The target is RNA polymerase subunit sigma-70 from Sphingomonadaceae, or possibly one domain of it.

Target sequence: MADPHLANYTDEDFRDELLATLPHLRAFARGLCGRHDFADDLTQEAAIKAWTARERYQPGTNMRAWTFAILRNHYLSELRRSRRQTDLDEGVAERLLVMNADQEGPLHLSDMEDALQKLNPERREAVLLVGAGGFTYEEAAAIADCAVGTMKSRVARARTDLAKLLDSDPGEAASPKKKAKSGSRKTS

Starting minibinder: SRIEQYLALAQAKLAELREAHRKAMERLAKAGGEEAEAIRREIGEITYSIVPTIWPINILEGLLA

Modelled complex:
């Protein structure tokens, strides 16, 4: 009973799987680059590349992992091209990102996006793949072209760094319940 | 903690999106023609927002674990 579905895999089957993947690709792109218009362009290009290369996709394997690798490779290629083309403009793009992230008022989910952009890029990628995307360490390592142990270390460090960024704000002083804090470590 | 506050914000946003999706599906069931197509596009946009909202939840839950 091995591989009965692989012999009948159609372009329509591929299209349906790709369409189901698109929201995840978009979420990954937005986490990587922090600019929604650029992230949406990356997603569209990755979808086009995946469709064009669909004969190389092995039905029955992980479509998300395959397409994420395509998106990641395209993203890295775009970064390299952008650096060569706009060496001085690298600072302008970064400044524009910071200006557009100017938030006012109470806590916003964009603070999470901002914190992600402050992470080391490899650590950001790692927590997006494993922490958000649900990939195993093995799958994430294959997508990121690194050793499994490296991926595990990156995820652990990303979580530590991100927790510090999100929990170190003046809002800590406004935390209301200091008596008998319920942290499990306090059950001593 | 602030992480728990961010998680609560993300969960509230997700609930809002799921309610909007449910209401749009109800409206679609009663619509036809061009109105139905407009509602299908609306549902697609809501769905496209739901997944990126789940991702912060997954990350934040991992920080609290």
């Amino acid at each position: 009973m091995a591989d009965p579905h692989l012999a009948n895999y159609t372009d329509e089957d591929f299209r349906d799987e790709l369409l189901a993947t698109l929201p995840h690709l978009r979420a990954f792109a937005r986490g990587l680059c922090g600019r929604h218009d650029f992230a949406d362009d990356l997603t569209q290009e990755a979808a086009i590349k995946a469709w064009t290369a669909r004969e190389r996709y092995q039905p029955g394997t992980n479509m998300r992992a395959w397409t994420f690798a395509i998106l990641r490779n395209h993203y890295l290629s775009e970064l390299r091209r952008s650096r060569r083309q706009t060496d001085l403009d690298e600072g302008v793009a970064e400044r524009l990102l910071v200006m557009n992230a100017d938030q006012e008022g109470p806590l916003h989910l964009s603070d999470m996006e901002d914190a992600l952009q402050k992470l080391n890029p490899e650590r950001r990628e790692a927590v997006l793949l494993v922490g958000a995307g649900g990939f195993t360490y093995e799958e994430a390592a294959a997508i990121a072209d690194c050793a499994v142990g490296t991926m595990k270390s990156r995820v652990a460090r990303a979580r530590t760094d991100l927790a510090k960024l999100l929990d170190s704000d003046p809002g800590e002083a406004a935390s209301p319940k200091k008596k008998a804090k319920s942290g499990s470590r306090k059950t001593s | 903690s602030r992480i728990e506050q961010y998680l609560a914000l993300a969960q509230a946003k997700l609930a809002e999106l799921r309610e909007a999706h449910r209401k749009a599906m109800e409206r679609l069931a009663k619509a036809g023609g061009e109105e139905a197509e407009a509602i299908r596009r609306e549902i697609g946009e809501i769905t496209y927002s739901i997944v990126p909202t789940i991702w912060p939840i997954n990350i934040l839950e991992g920080l609290l674990a």

All structures and binding effects described here are predicted by computation, and none has been measured.

The binder's Asn58, in its second helix, hydrogen-bonds to the backbone of the target's Ala132. Does N58D make a better binder, a worse one, or an equivalent one?

Prediction: Equivalent. Aspartate cannot donate a hydrogen bond and only grazes Gly131 and Ala132, so the lost bond seems dispensable. The starting design remains the running best.

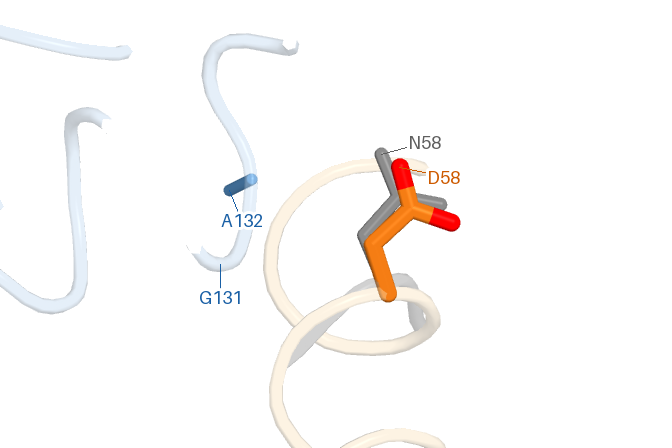
N58D beside the target's Gly131 and Ala132, with the old side chain gray, the new one orange and target residues blue. Throughout, dashed lines are the polar contacts of just the one model drawn; the text counts only contacts that most of the models share.

In the binder's first helix, Ile3 rests on the target's Ala163 and Asp167; in its second, Pro56 brushes the target's Met112. Does I3N with P56L bring a gain of affinity?

Prediction: No, computed affinity is about the same. Asn3 makes only faint contact, while Leu56 and the binder's Tyr6 settle against Met112. A loss and a gain may cancel. Neither edit is kept.

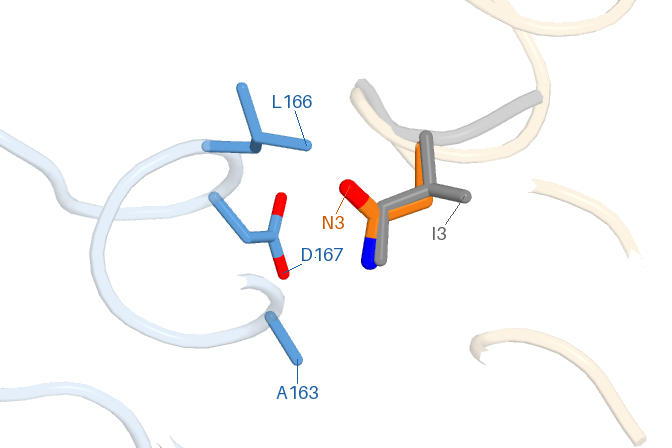
I3N near the target's Ala163, Leu166 and Asp167.

The binder's Val51, in the second helix, lies against the target's Pro23 and His24, and Asn58 bonds to the target's Ala132. Does V51Y with N58R improve recognition of the target?

Prediction: No; recognition is essentially unaffected. Both larger side chains keep the old partners, although the binder's Tyr48 and Pro52 lose some packing. The added bulk apparently buys nothing, and the running best stands.

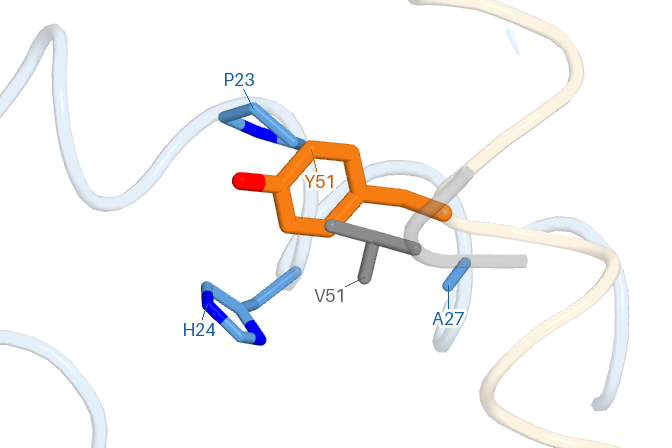
V51Y with the target's Pro23, His24 and Ala27.

The binder's Leu9, in the first helix, touches the target's Leu107 and Leu109. Its Trp55, in the second, nestles among the target's His24, Ala27, Phe28, Phe68, Leu128, Ala132 and Gly133. L9W with W55T: keep or toss?

Prediction: Toss; modelled binding worsens. Thr55 reaches only Gly131 and Ala132, Trp9 loses Leu107, and the binder's Tyr6 loses its hydrogen bond to the target's Asp111. Removing the ring at 55 is a plausible cause, but the edits are not tested separately.

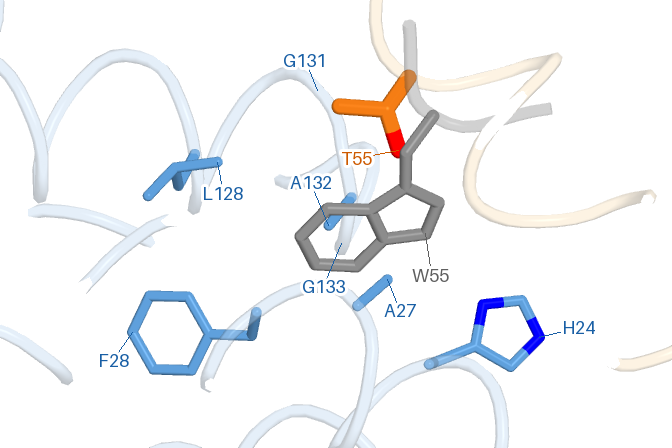
W55T amid the target's His24, Ala27, Phe28, Leu128 and Ala132.

The binder's Tyr6 leans on the target's Leu107, His108, Asp111 and Leu166, and hydrogen-bonds to Asp111. Is Y6S better, worse or equivalent?

Prediction: Equivalent. Serine makes no lasting contact, and the binder's Leu9 and Ala10 come away from the target's Leu109. The contacts do not explain why this costs so little. Tyr6 stays.

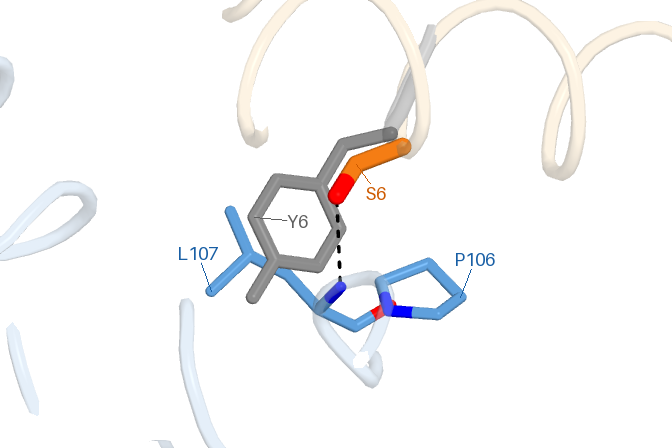
Y6S near the target's Pro106 and Leu107, with the old binder laid onto the new pose.

The binder's Val51 covers the target's Pro23 and His24. Is V51A a gain-of-affinity edit?

Prediction: No, expected affinity barely moves. Alanine keeps Pro23 and gives up His24. With tyrosine also tolerated in a paired edit, size seems to matter little here. Val51 stays.

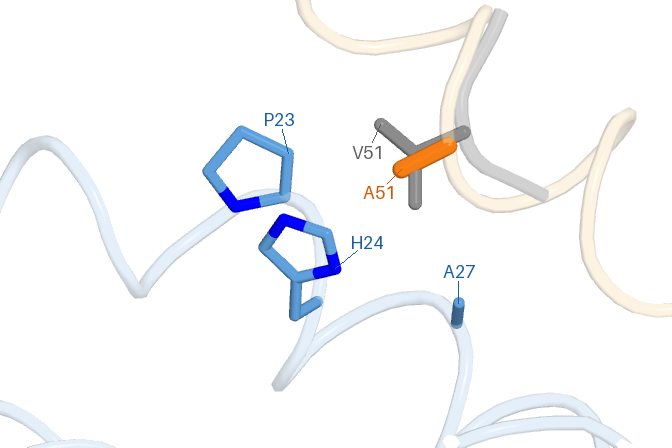
V51A beside the target's Pro23, His24 and Ala27.

The binder's Thr47, in the second helix, has no stable contact with the target. Does T47I improve recognition?

Prediction: No; recognition is about the same. Isoleucine also finds no steady partner, so its extra hydrophobic surface probably goes unused. The edit is dropped.

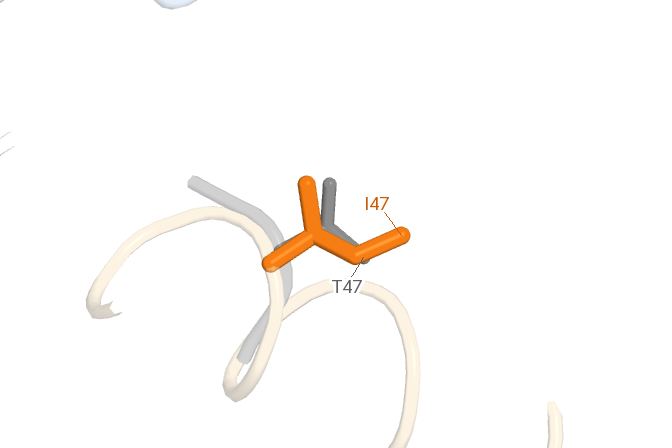
T47I, with no target residue near enough to draw.

The binder's Tyr48 sits against the target's Leu22, Pro23 and Arg26. Y48F: keep or toss?

Prediction: Either, as modelled binding is unaffected; the running best keeps tyrosine. Phenylalanine retains the packing, and its backbone hydrogen-bonds to Arg26. The hydroxyl appears unnecessary.

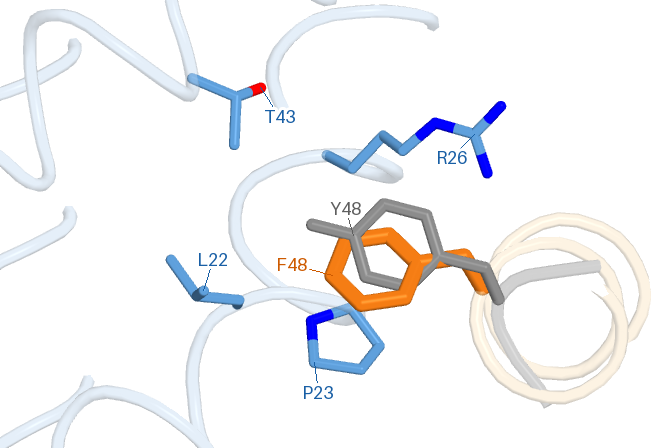
Y48F with the target's Leu22, Pro23, Arg26 and Thr43.

The binder's Leu9 meets the target's Leu107 and Leu109 in a loop and the start of a helix. How does L9I compare: better, worse or equivalent?

Prediction: Equivalent. Isoleucine touches the same leucines, suggesting that this greasy patch accepts either branching pattern. Leu9 stays.

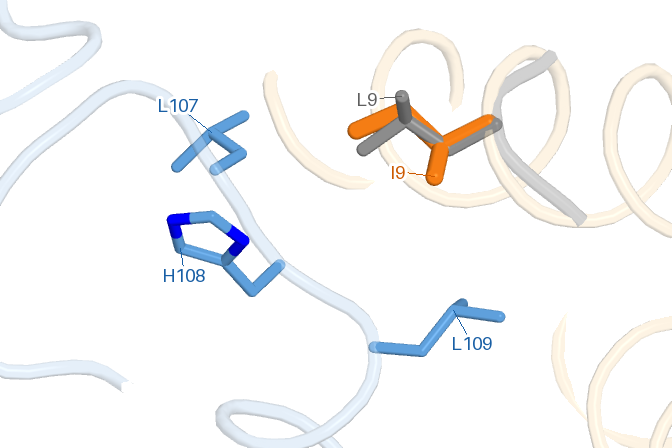
L9I near the target's Leu107, His108 and Leu109.

The ring of the binder's Tyr48 lies along the target's Leu22, Pro23 and Arg26. Does Y48L raise affinity?

Prediction: No, computed affinity holds roughly level. Leucine packs only against Pro23, with a backbone hydrogen bond to Arg26, so even the ring seems optional. The running best is unchanged.

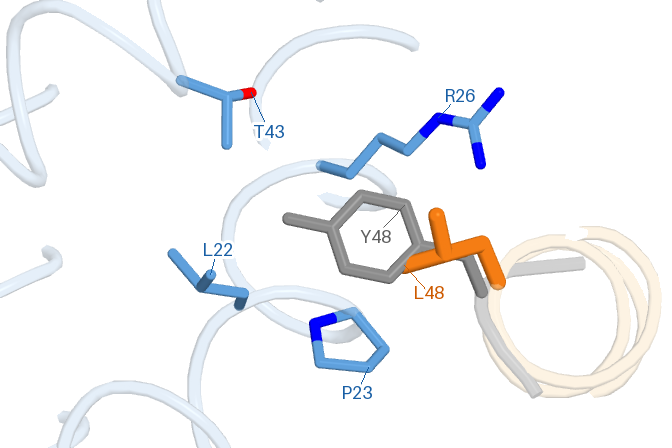
Y48L beside the target's Leu22, Pro23, Arg26 and Thr43.

At the binder's N-terminus, Ser1 grazes the target's Asp167, while Leu60 in the second helix presses on the target's Met112. Does S1D with L60I improve recognition?

Prediction: No, recognition worsens, and both edits are discarded. Asp1 brings a negative charge close to Asp167. Ile60 still meets Met112, but the binder's Ala10 loses the target's Leu109. Charge repulsion is a likely cause, though isoleucine's poorer fit in a helix could contribute.

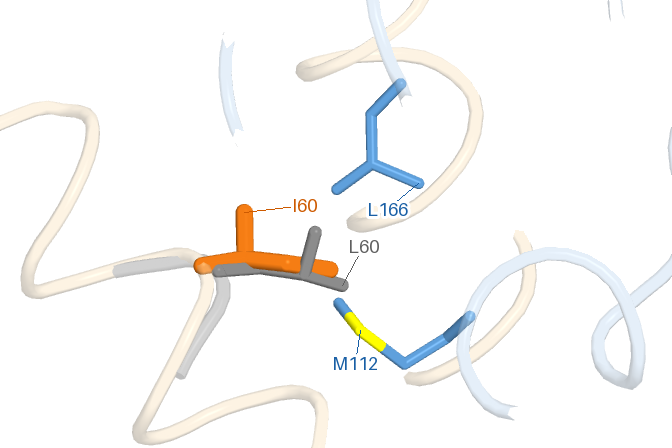
L60I with the target's Met112 and Leu166.

The binder's Trp55 spans the target's His24, Ala27, Ala132 and Gly133 and reaches Phe28, Phe68 and Leu128. W55Y: keep or toss?

Prediction: Keep; modelled binding improves, and this variant becomes the running best. Tyrosine gives up the phenylalanines and Leu128 but still covers Ala27, Ala132 and Gly133, and it hydrogen-bonds to His24. A ring with a polar tip may suit this partly polar site.

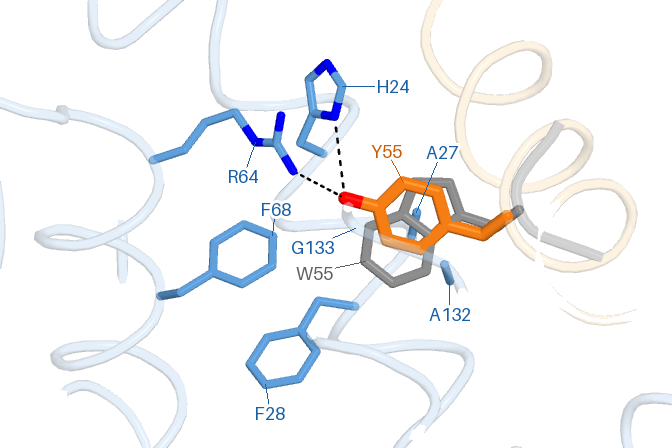
W55Y among the target's His24, Ala27, Phe28, Arg64, Phe68 and Ala132.

The binder's Gln5, in the first helix, rests against the target's Leu107. Is Q5R better, worse or equivalent?

Prediction: Equivalent. Arginine makes the same contact, probably through its hydrocarbon stem, and gains no salt bridge. Gln5 stays.

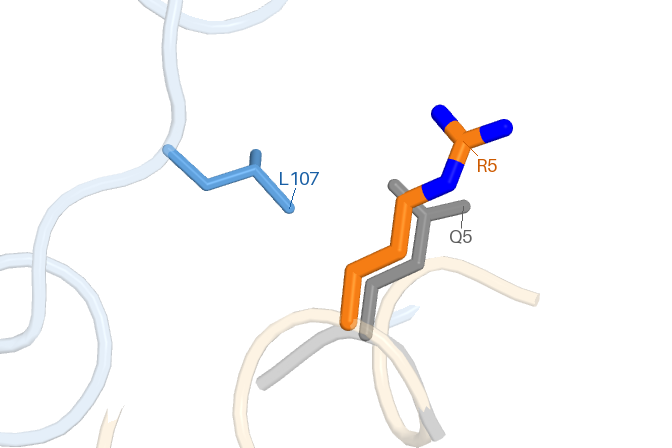
Q5R beside the target's Leu107.

The binder's Ala20, in the first helix, has no steady target contact, and in the running best Pro56 lies against the target's Met112. Does A20E with P56K bring a gain of affinity?

Prediction: Yes, computed affinity improves, and both edits enter the running best. Lys56 runs along the target's Leu109 and Met112 and forms a salt bridge with Glu113, while Glu20 stays clear of the target. Lysine's oily stem and charged tip offer a likely explanation, although no variant separates the edits.

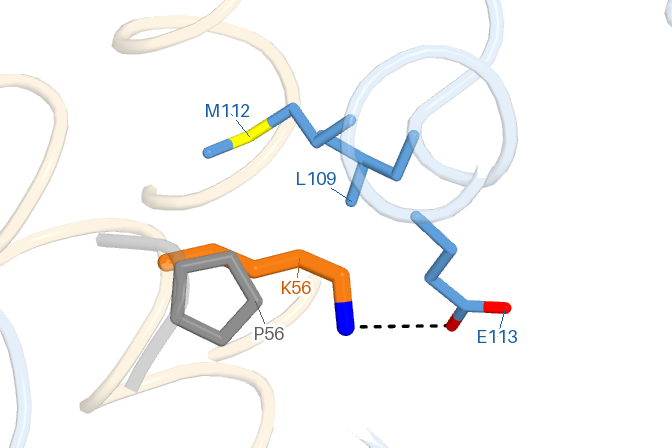
P56K with the target's Leu109, Met112 and Glu113.

The binder's Tyr55 now hydrogen-bonds to the target's His24 and packs against His24, Ala27, Ala132 and Gly133. Does Y55W improve recognition?

Prediction: No; recognition is about the same, and tyrosine stays. Tryptophan trades the hydrogen bond for renewed contact with Phe28, Phe68 and Leu128. Tyrosine's earlier advantage does not reappear, so it may depend on the rest of the binder, including the neighboring residue 56.

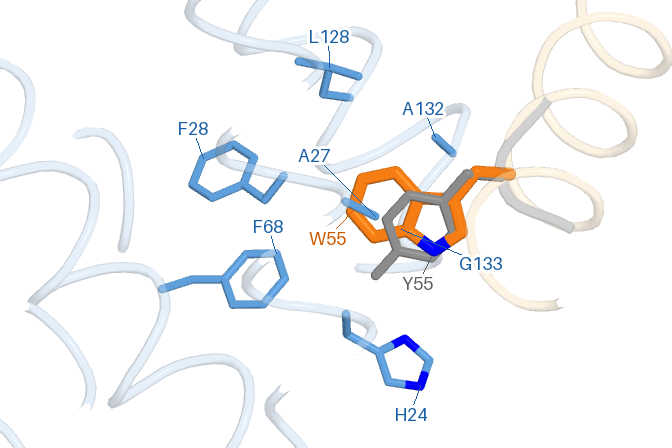
Y55W amid the target's His24, Ala27, Phe28, Phe68 and Leu128.

The binder's Pro52, within the second helix, sits on the target's Ala27. P52A: keep or toss?

Prediction: Keep; modelled binding improves, giving a new running best. Alanine only skims Ala27, but the binder's Glu45 gains a salt bridge with the target's Arg26, and the binder's Tyr48 shifts from Leu22 and Pro23 to Ala27 and Arg30. Proline interrupts a helix's backbone hydrogen bonding, so replacing it may let this stretch seat differently.

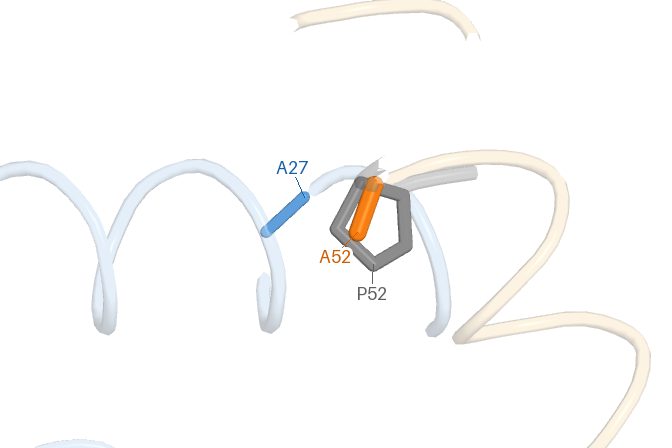
P52A next to the target's Ala27.

The best design overall carries A20E, P52A, W55Y and P56K. Its modelled interface is confident, and it is predicted to bind far better than the starting design.

Final sequence: SRIEQYLALAQAKLAELREEHRKAMERLAKAGGEEAEAIRREIGEITYSIVATIYKINILEGLLA

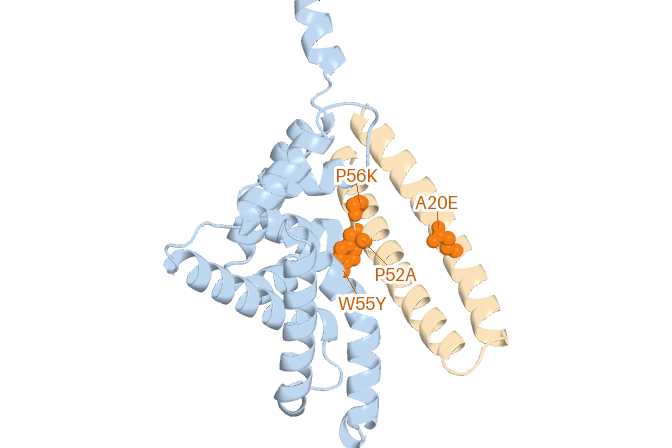
The final complex, with the target pale blue, the binder pale orange and side chains that differ from the start as orange spheres.

The predictions favor an aromatic ring at binder position 55, between the target's His24, Ala27 and Ala132. Tyrosine, which also hydrogen-bonds to Arg64 in the final model, does at least as well as tryptophan. They favor alanine over proline at 52, with the binder's Glu45 then reaching the target's Arg26. Lysine at 56, tested only alongside Glu20, appears to suit the target's Leu109, Met112 and Glu113.

Hydrophobic binder residues complete the modelled interface: Leu9 on the target's Leu107 and Leu109, Ile59 and Leu60 on Met112, and Leu63 on Arg159 and Leu162. Binder positions 5, 6, 47, 48, 51 and 58 tolerate the replacements tried, with no predicted gain.

The predictions argue against a small side chain at 55 combined with a bulky one at 9, and against an acidic N-terminal residue near the target's Asp167 combined with isoleucine at 60. In each pair, either edit could be responsible.